The starting design is a helical minibinder of 70 residues that rests its second and third helices against a loop-rich surface of its target, a DUF3630 family protein. All structures here are computer models, and every binding outcome is a prediction drawn from them, not a measurement.

Target sequence: MKIINTDTPINASEYADFLRQKLLPLFKERRQVELTFNIVNTDDSIEIQNTDIYDGFLFRFEFKGNEIDVIKSEHYTDDVNVLTLEDILNNLYMEFPGRDNISLIEEGS

Starting binder sequence: SSRAEILAEIARLQRRFEAAGDDEEEDERIIRELFDLLERADEPELNNMILKLIAMTRKHMREMRARRAQ

In silico complex, binder last:
Amino acid sequence: MKIINTDTPINASEYADFLRQKLLPLFKERRQVELTFNIVNTDDSIEIQNTDIYDGFLFRFEFKGNEIDVIKSEHYTDDVNVLTLEDILNNLYMEFPGRDNISLIEEGS
Amino acid sequence: SSRAEILAEIARLQRRFEAAGDDEEEDERIIRELFDLLERADEPELNNMILKLIAMTRKHMREMRARRAQ
Repeated sequence: MKIINTDTPINASEYADFLRQKLLPLFKERRQVELTFNIVNTDDSIEIQNTDIYDGFLFRFEFKGNEIDVIKSEHYTDDVNVLTLEDILNNLYMEFPGRDNISLIEEGS
Repeated sequence: SSRAEILAEIARLQRRFEAAGDDEEEDERIIRELFDLLERADEPELNNMILKLIAMTRKHMREMRARRAQ
């Protein structure tokens, strides 16, 4: 689990649109596989999922004002596609919320 | 694992899927083995073959569960 602390609140719907615009094309470019993902936004949460392949979410984001909790699936931790998503996500945090808006990133067990 | 070894495992799992019929527990075992194979198959083409078989097996399980619920 990762906790991203920001100086300004992040809107879940805006973040979902950002992921659709940035994450999905970057995954396709990186992985050259016939695999795509749904970005599902419900209230103040986002799930990255593909239920044709994977049970449940691969990543879940919970938006709590100035805090984003990023929850990685416990079931697919060594899956190359999930590891690729994670690497892309880690780089994307520097674009949105953005380096200047991030005050602290905490790594949980 | 070599490409040839991965391809052989895909073919074996596909035959097991075709032979499984309406055995949901066997489909679950096949899926677990496919995910294990996916970790060893880094090439995109092999990955796509394994992903397709996972999707087919999961679709079959959903159809089987729907029939049993009626």

From helix 2, the binder's Phe35 packs against target Ile53, Tyr54 and Tyr76, while its Glu39 lies close to target Asp78. Asp42, in the binder's connecting loop, pairs with target Arg31. Along helix 3, Pro44, Asn47 and Asn48 meet the target stretch from Gln32 to Glu34, and Leu51 and Ile54 touch target Ile53. Farther along, the binder's Arg58 and Arg62 form salt bridges with target Asp55 and Asp52, respectively. Each design below is compared with its parent, the best design up to that point, and all substitutions are in the binder.

The first design carries R62L, and its complex with the target is predicted to be tighter than the parent's. The salt bridge to target Asp52 disappears, and Leu62 makes no steady contact in its place. One turn away, the binder's Arg58 trades a backbone hydrogen bond with target Asp52 for one with Tyr54. The benefit may come from this adjustment, or from leucine's suitability for a helix. R62L is carried forward.

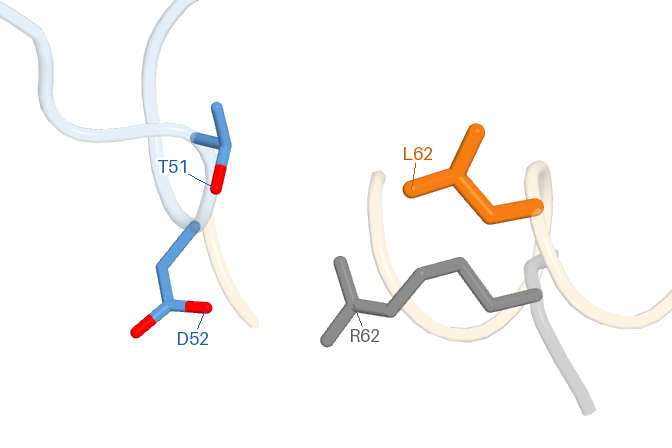
R62L is shown near target Thr51 and Asp52, with the old side chain in gray, the new one in orange and target residues in blue. Only one of the repeated predictions is pictured each time, with dashes for its possible hydrogen bonds; some don't hold up in repeat predictions, and the text doesn't count them.

When F35V is put into the binder, predicted affinity falls sharply. The variant cannot be placed on the target with confidence, so its contacts are unknown. Valine is short and branched near the backbone, and probably cannot span target Ile53, Tyr54 and Tyr76 as the phenyl ring does. Phe35 stays.

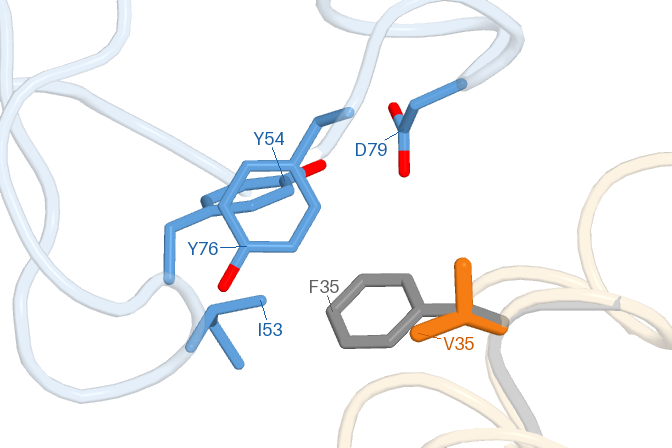
F35V is laid onto the parent's pose beside target Ile53, Tyr54 and Tyr76.

Following N47H, the target is expected to be bound better than by the parent. In the parent, Asn47 of helix 3 packs against target Val33 and hydrogen bonds to Arg31. Histidine does both and also bonds to target Asn81, although the binder's Leu51 loses touch with target Leu35. The imidazole ring, with a nitrogen on either side, seems well suited to bridging these polar partners. This design becomes the parent.

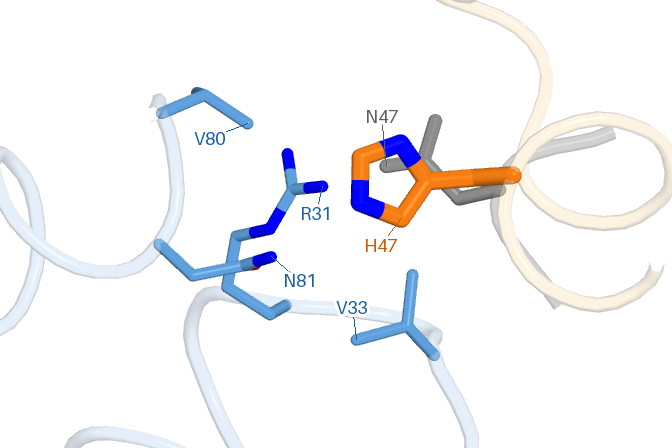
N47H is shown among target Arg31, Val33, Val80 and Asn81.

The binding prediction for E39A/L62R is a loss. Ala39 removes a negative charge near target Asp78, and Arg62 restores the salt bridge to Asp52, both apparently sensible changes. Elsewhere, the binder's Leu51 regains target Leu35 and its Arg58 regains the Asp52 backbone, but His47 loses target Val33 and Asn81. The result agrees with the earlier preference for leucine at position 62, though the pair cannot be separated here. Neither substitution is kept.

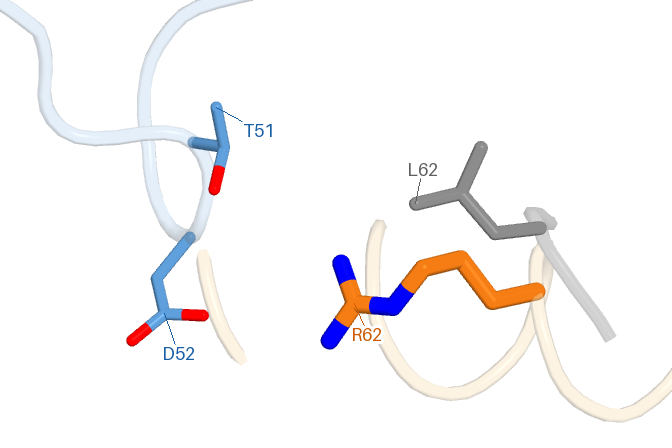
The L62R substitution is shown beside target Thr51 and Asp52.

The E39A/D42E variant is predicted to bind the target better. Ala39 again removes the like-charge encounter with target Asp78, this time with Leu62 in place. The binder's loop residue 42 has no steady target contact in this parent, and gains none as glutamate. Relief of repulsion is a plausible explanation, but the credit belongs to the pair. Both substitutions join R62L and N47H in the new parent.

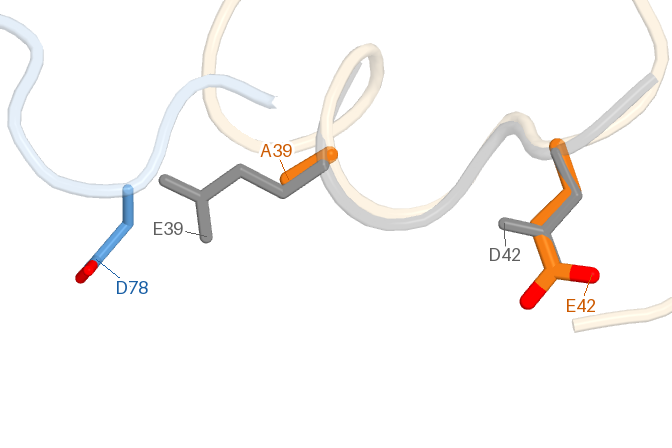
E39A and D42E are shown with target Asp78.

With P44A, the modeled complex is less tight than the parent's. Alanine still packs against target Gln32, as proline did, but the binder's His47 loses its hydrogen bond to target Asn81. Proline restricts the backbone and is often favorable at the start of a helix, so it may help to position the beginning of helix 3. It is retained.

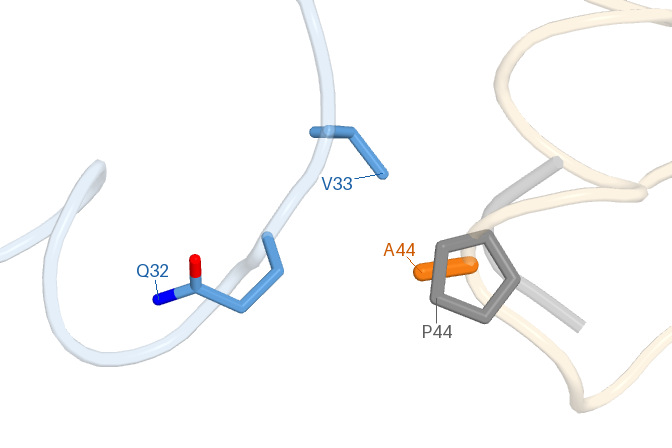
P44A is shown next to target Gln32 and Val33.

Putting F35L into the binder lowers predicted affinity greatly. Leucine keeps the contact with target Tyr54 but gives up Ile53 and Tyr76, and the binder's Arg58 no longer packs against target Asp55. Since leucine is amply hydrophobic, the likely deficiency is shape: it lacks the broad, flat face of a ring. The parent is unchanged.

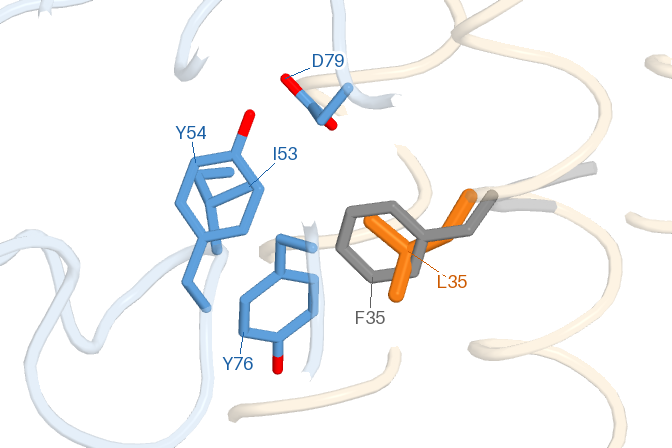
F35L is shown with target Ile53, Tyr54 and Tyr76.

After R58N, the target is expected to be bound far worse. In the parent, Arg58 of helix 3 hydrogen bonds to the backbone of target Thr51, packs against Ile53 and Asp55, and forms a salt bridge with Asp55. Asparagine bonds to the backbone of Thr51 and Asp52 but supplies neither the packing nor the charge. Backbone hydrogen bonds alone appear insufficient, and Arg58 stays.

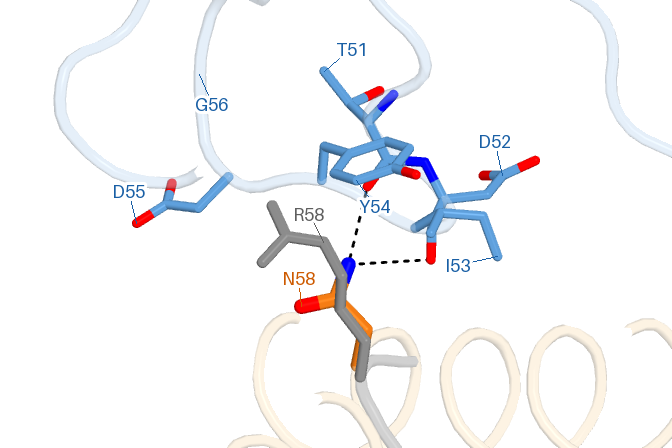
R58N is shown against the target segment from Thr51 to Gly56.

For A55R, the prediction is essentially no change in binding. The binder's Ala55, on helix 3, only grazes target Asp52 and Ile53. Arginine packs against Ile53 and hydrogen bonds to the backbone of target Glu34, while the binder's Arg58 gains packing against target Asp52. The cost of ordering a long, flexible side chain may offset these additions. The substitution is not adopted.

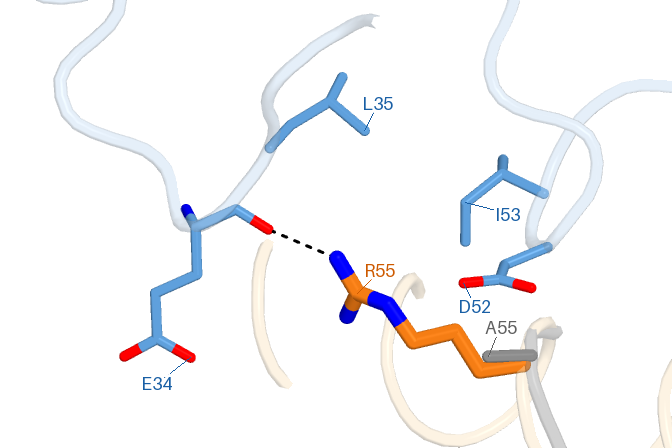
A55R is shown with target Glu34, Leu35, Asp52 and Ile53.

The F35G/A55V variant is predicted to bind much worse. No reliable arrangement of the complex emerges. Glycine removes the ring that lay against target Ile53, Tyr54 and Tyr76, and it tends to destabilize helices. Given the earlier results at binder position 35, this is the likelier cause, but Val55 is not tested alone. Both are discarded.

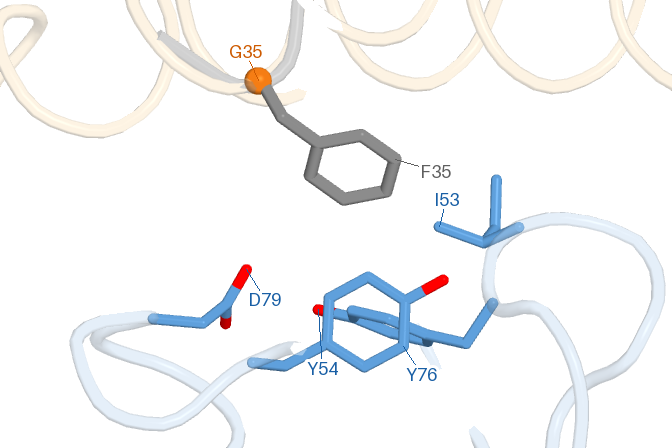
The F35G substitution is overlaid on the parent's pose near target Ile53, Tyr54 and Tyr76.

The complex formed by the N48L variant is computed to be far weaker than the parent's. Asn48 of helix 3 packs against target Val33 and Glu34 and hydrogen bonds to the Glu34 backbone. Leucine, of similar size, preserves the packing but cannot make that bond. This suggests that the exposed target backbone needs a polar partner, and Asn48 is kept.

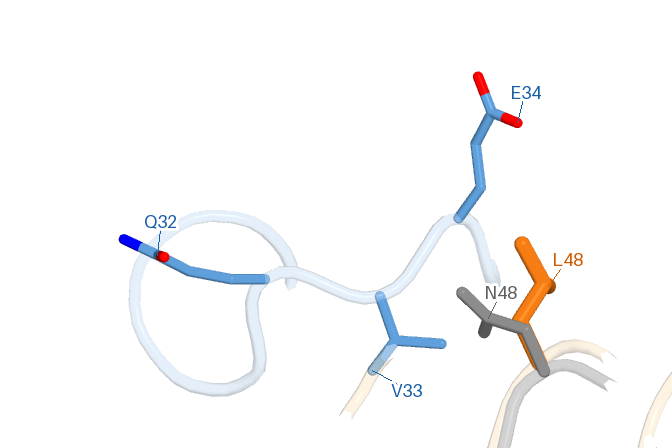
N48L is shown beside target Gln32, Val33 and Glu34.

When N48D is introduced instead, predicted affinity also drops steeply. Aspartate retains both the packing and a hydrogen bond to the backbone of target Glu34, but brings a negative charge close to that residue's own carboxylate. The binder's His47 also loses its bond to target Asn81. Taken with leucine, this suggests that the site needs a side chain that is both polar and uncharged. The parent stands.

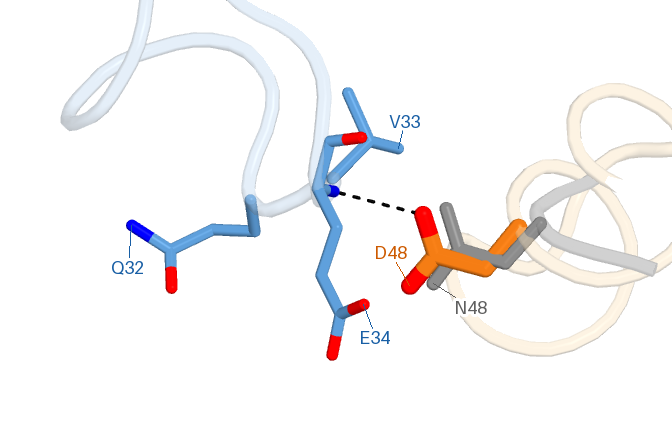
N48D is shown beside target Gln32, Val33 and Glu34.

Following L38F/A55D, the target is expected to be bound much more weakly. The model yields no trustworthy placement. In the parent, Leu38 of helix 2 only brushes target Asp79 and Asn81, and Ala55 lies near target Asp52. Phenylalanine could crowd the first site, and aspartate could be repelled at the second, but either or both may be responsible. Neither is carried forward.

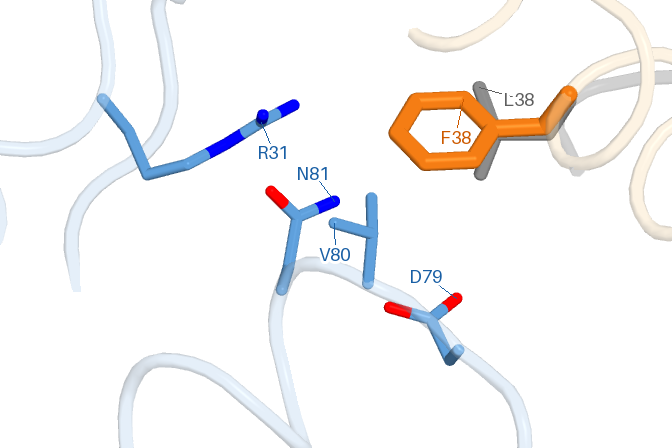
The L38F substitution is laid onto the parent's pose near target Arg31, Asp79, Val80 and Asn81.

The binding prediction for R58F is a large loss. This variant, too, lacks a dependable modeled position on the target. A phenyl ring can neither hydrogen bond to the backbone of target Thr51 nor pair with Asp55, and it is probably a poor match for this acidic loop. Arg58 remains.

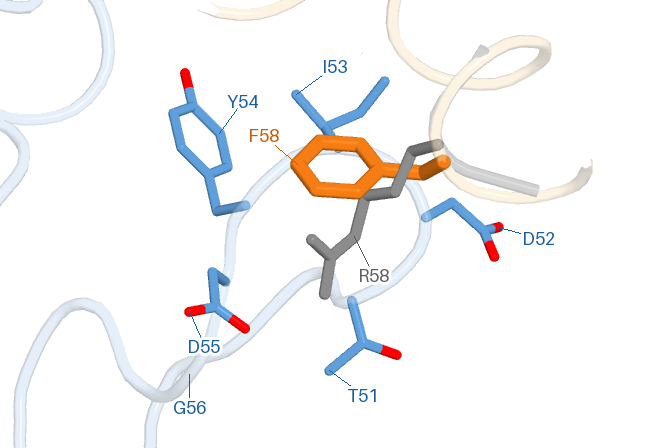
R58F is overlaid on the parent's pose along the target segment from Thr51 to Gly56.

The F35H variant is predicted to bind about as well as the parent. Histidine preserves the packing against target Ile53, Tyr54 and Tyr76 and adds a hydrogen bond to the Ile53 backbone. That a polar ring serves where leucine does not supports the inference that aromatic shape matters more here than hydrophobicity. With no clear gain, the parent keeps Phe35.

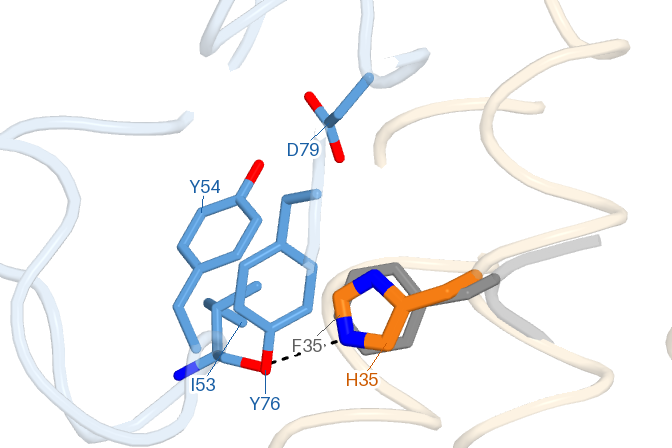
F35H is shown with target Ile53, Tyr54 and Tyr76.

The P44L variant forms a complex predicted to be less tight than the parent's. Leucine packs against target Gln32 and reaches Val33 as well, so the contacts do not explain the decline. With both a smaller and a larger replacement faring worse, proline's effect on the binder backbone is the more plausible explanation. Pro44 is retained.

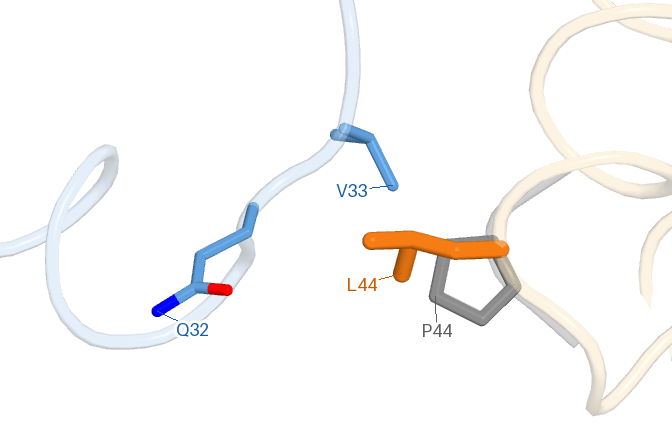
P44L is shown next to target Gln32 and Val33.

When P44L/H47N is put into the binder, predicted affinity falls a long way. The complex can no longer be modeled with confidence. Because P44L alone costs less, the further decline points to the removal of His47, which links target Arg31, Val33 and Asn81 in the parent. This agrees with the earlier predicted gain from N47H, and the pair is dropped.

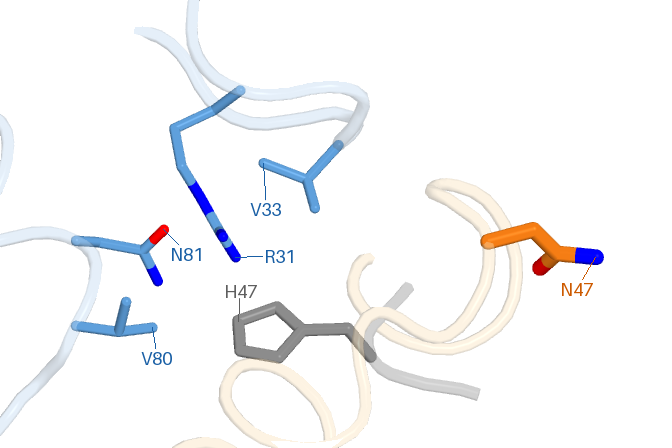
The H47N substitution is laid onto the parent's pose among target Arg31, Val33, Val80 and Asn81.

With L38N/R58K, the target is expected to be bound far worse than by the parent. Lys58 keeps the salt bridge to target Asp55, the packing against Ile53 and the backbone bond to Thr51, and adds one to Tyr54, though it no longer packs against Asp55. Asn38 only skims target Val80 and Asn81, and the binder's His47 loses its bond to Asn81. These modest changes hardly account for so large an effect. Leu38 may support the binder's own fold, or lysine may imitate arginine imperfectly, but this design cannot distinguish the two and is not kept.

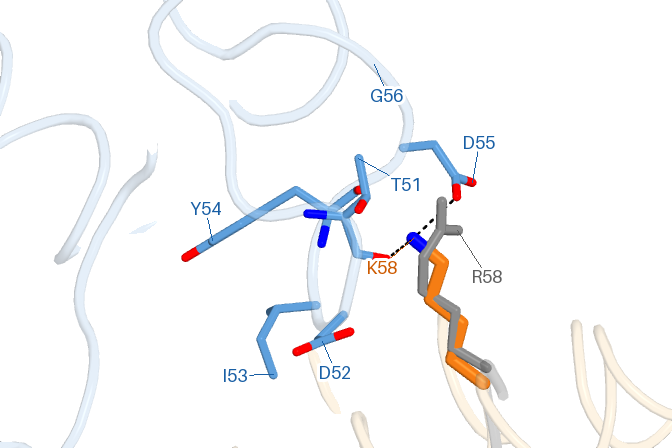
The R58K substitution is shown against the target segment from Thr51 to Gly56.

The best design overall is therefore E39A/D42E/N47H/R62L. It is predicted to bind far better than the starting design, and its interface is modeled with confidence.

Final binder sequence: SSRAEILAEIARLQRRFEAAGDDEEEDERIIRELFDLLARAEEPELHNMILKLIAMTRKHMLEMRARRAQ

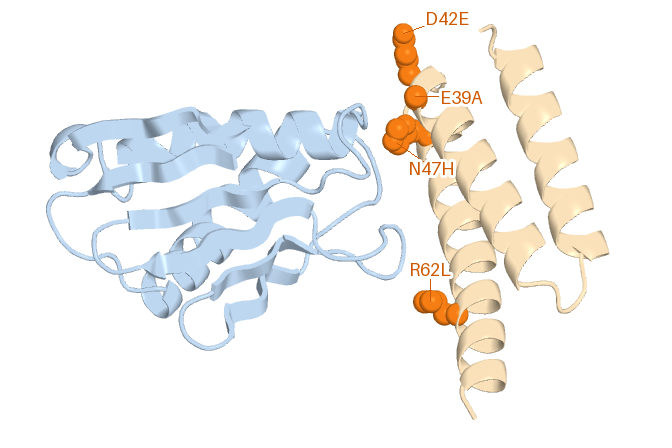
The final complex is shown with the target in pale blue, the binder in pale orange and the side chains that differ from the start as orange spheres.

The predictions favor a binder that grips two neighboring regions of this target. Around target Ile53, they favor an aromatic ring at binder position 35, either phenylalanine or histidine, to reach Tyr54 and Tyr76 as well. The binder's Leu51 and Ile54 add nonpolar packing, although neither was varied, and Arg58 combines packing, backbone hydrogen bonding and a charge complementary to target Asp55. Along the target stretch from Arg31 to Glu34, they favor proline at binder position 44, histidine at 47 to bridge to target Asn81, and the neutral amide of asparagine at 48.

At the margins, the predictions prefer leucine to arginine at binder position 62, despite the lost salt bridge, and favor Ala39 together with Glu42, which removes an acid from beside target Asp78. They argue against aliphatic side chains at position 35, leucine or aspartate at 48, asparagine or phenylalanine at 58, and alanine or leucine at 44. Leu38 is best left alone on present evidence, though it was changed only alongside other residues, and arginine at binder position 55 brings more contact without any predicted gain.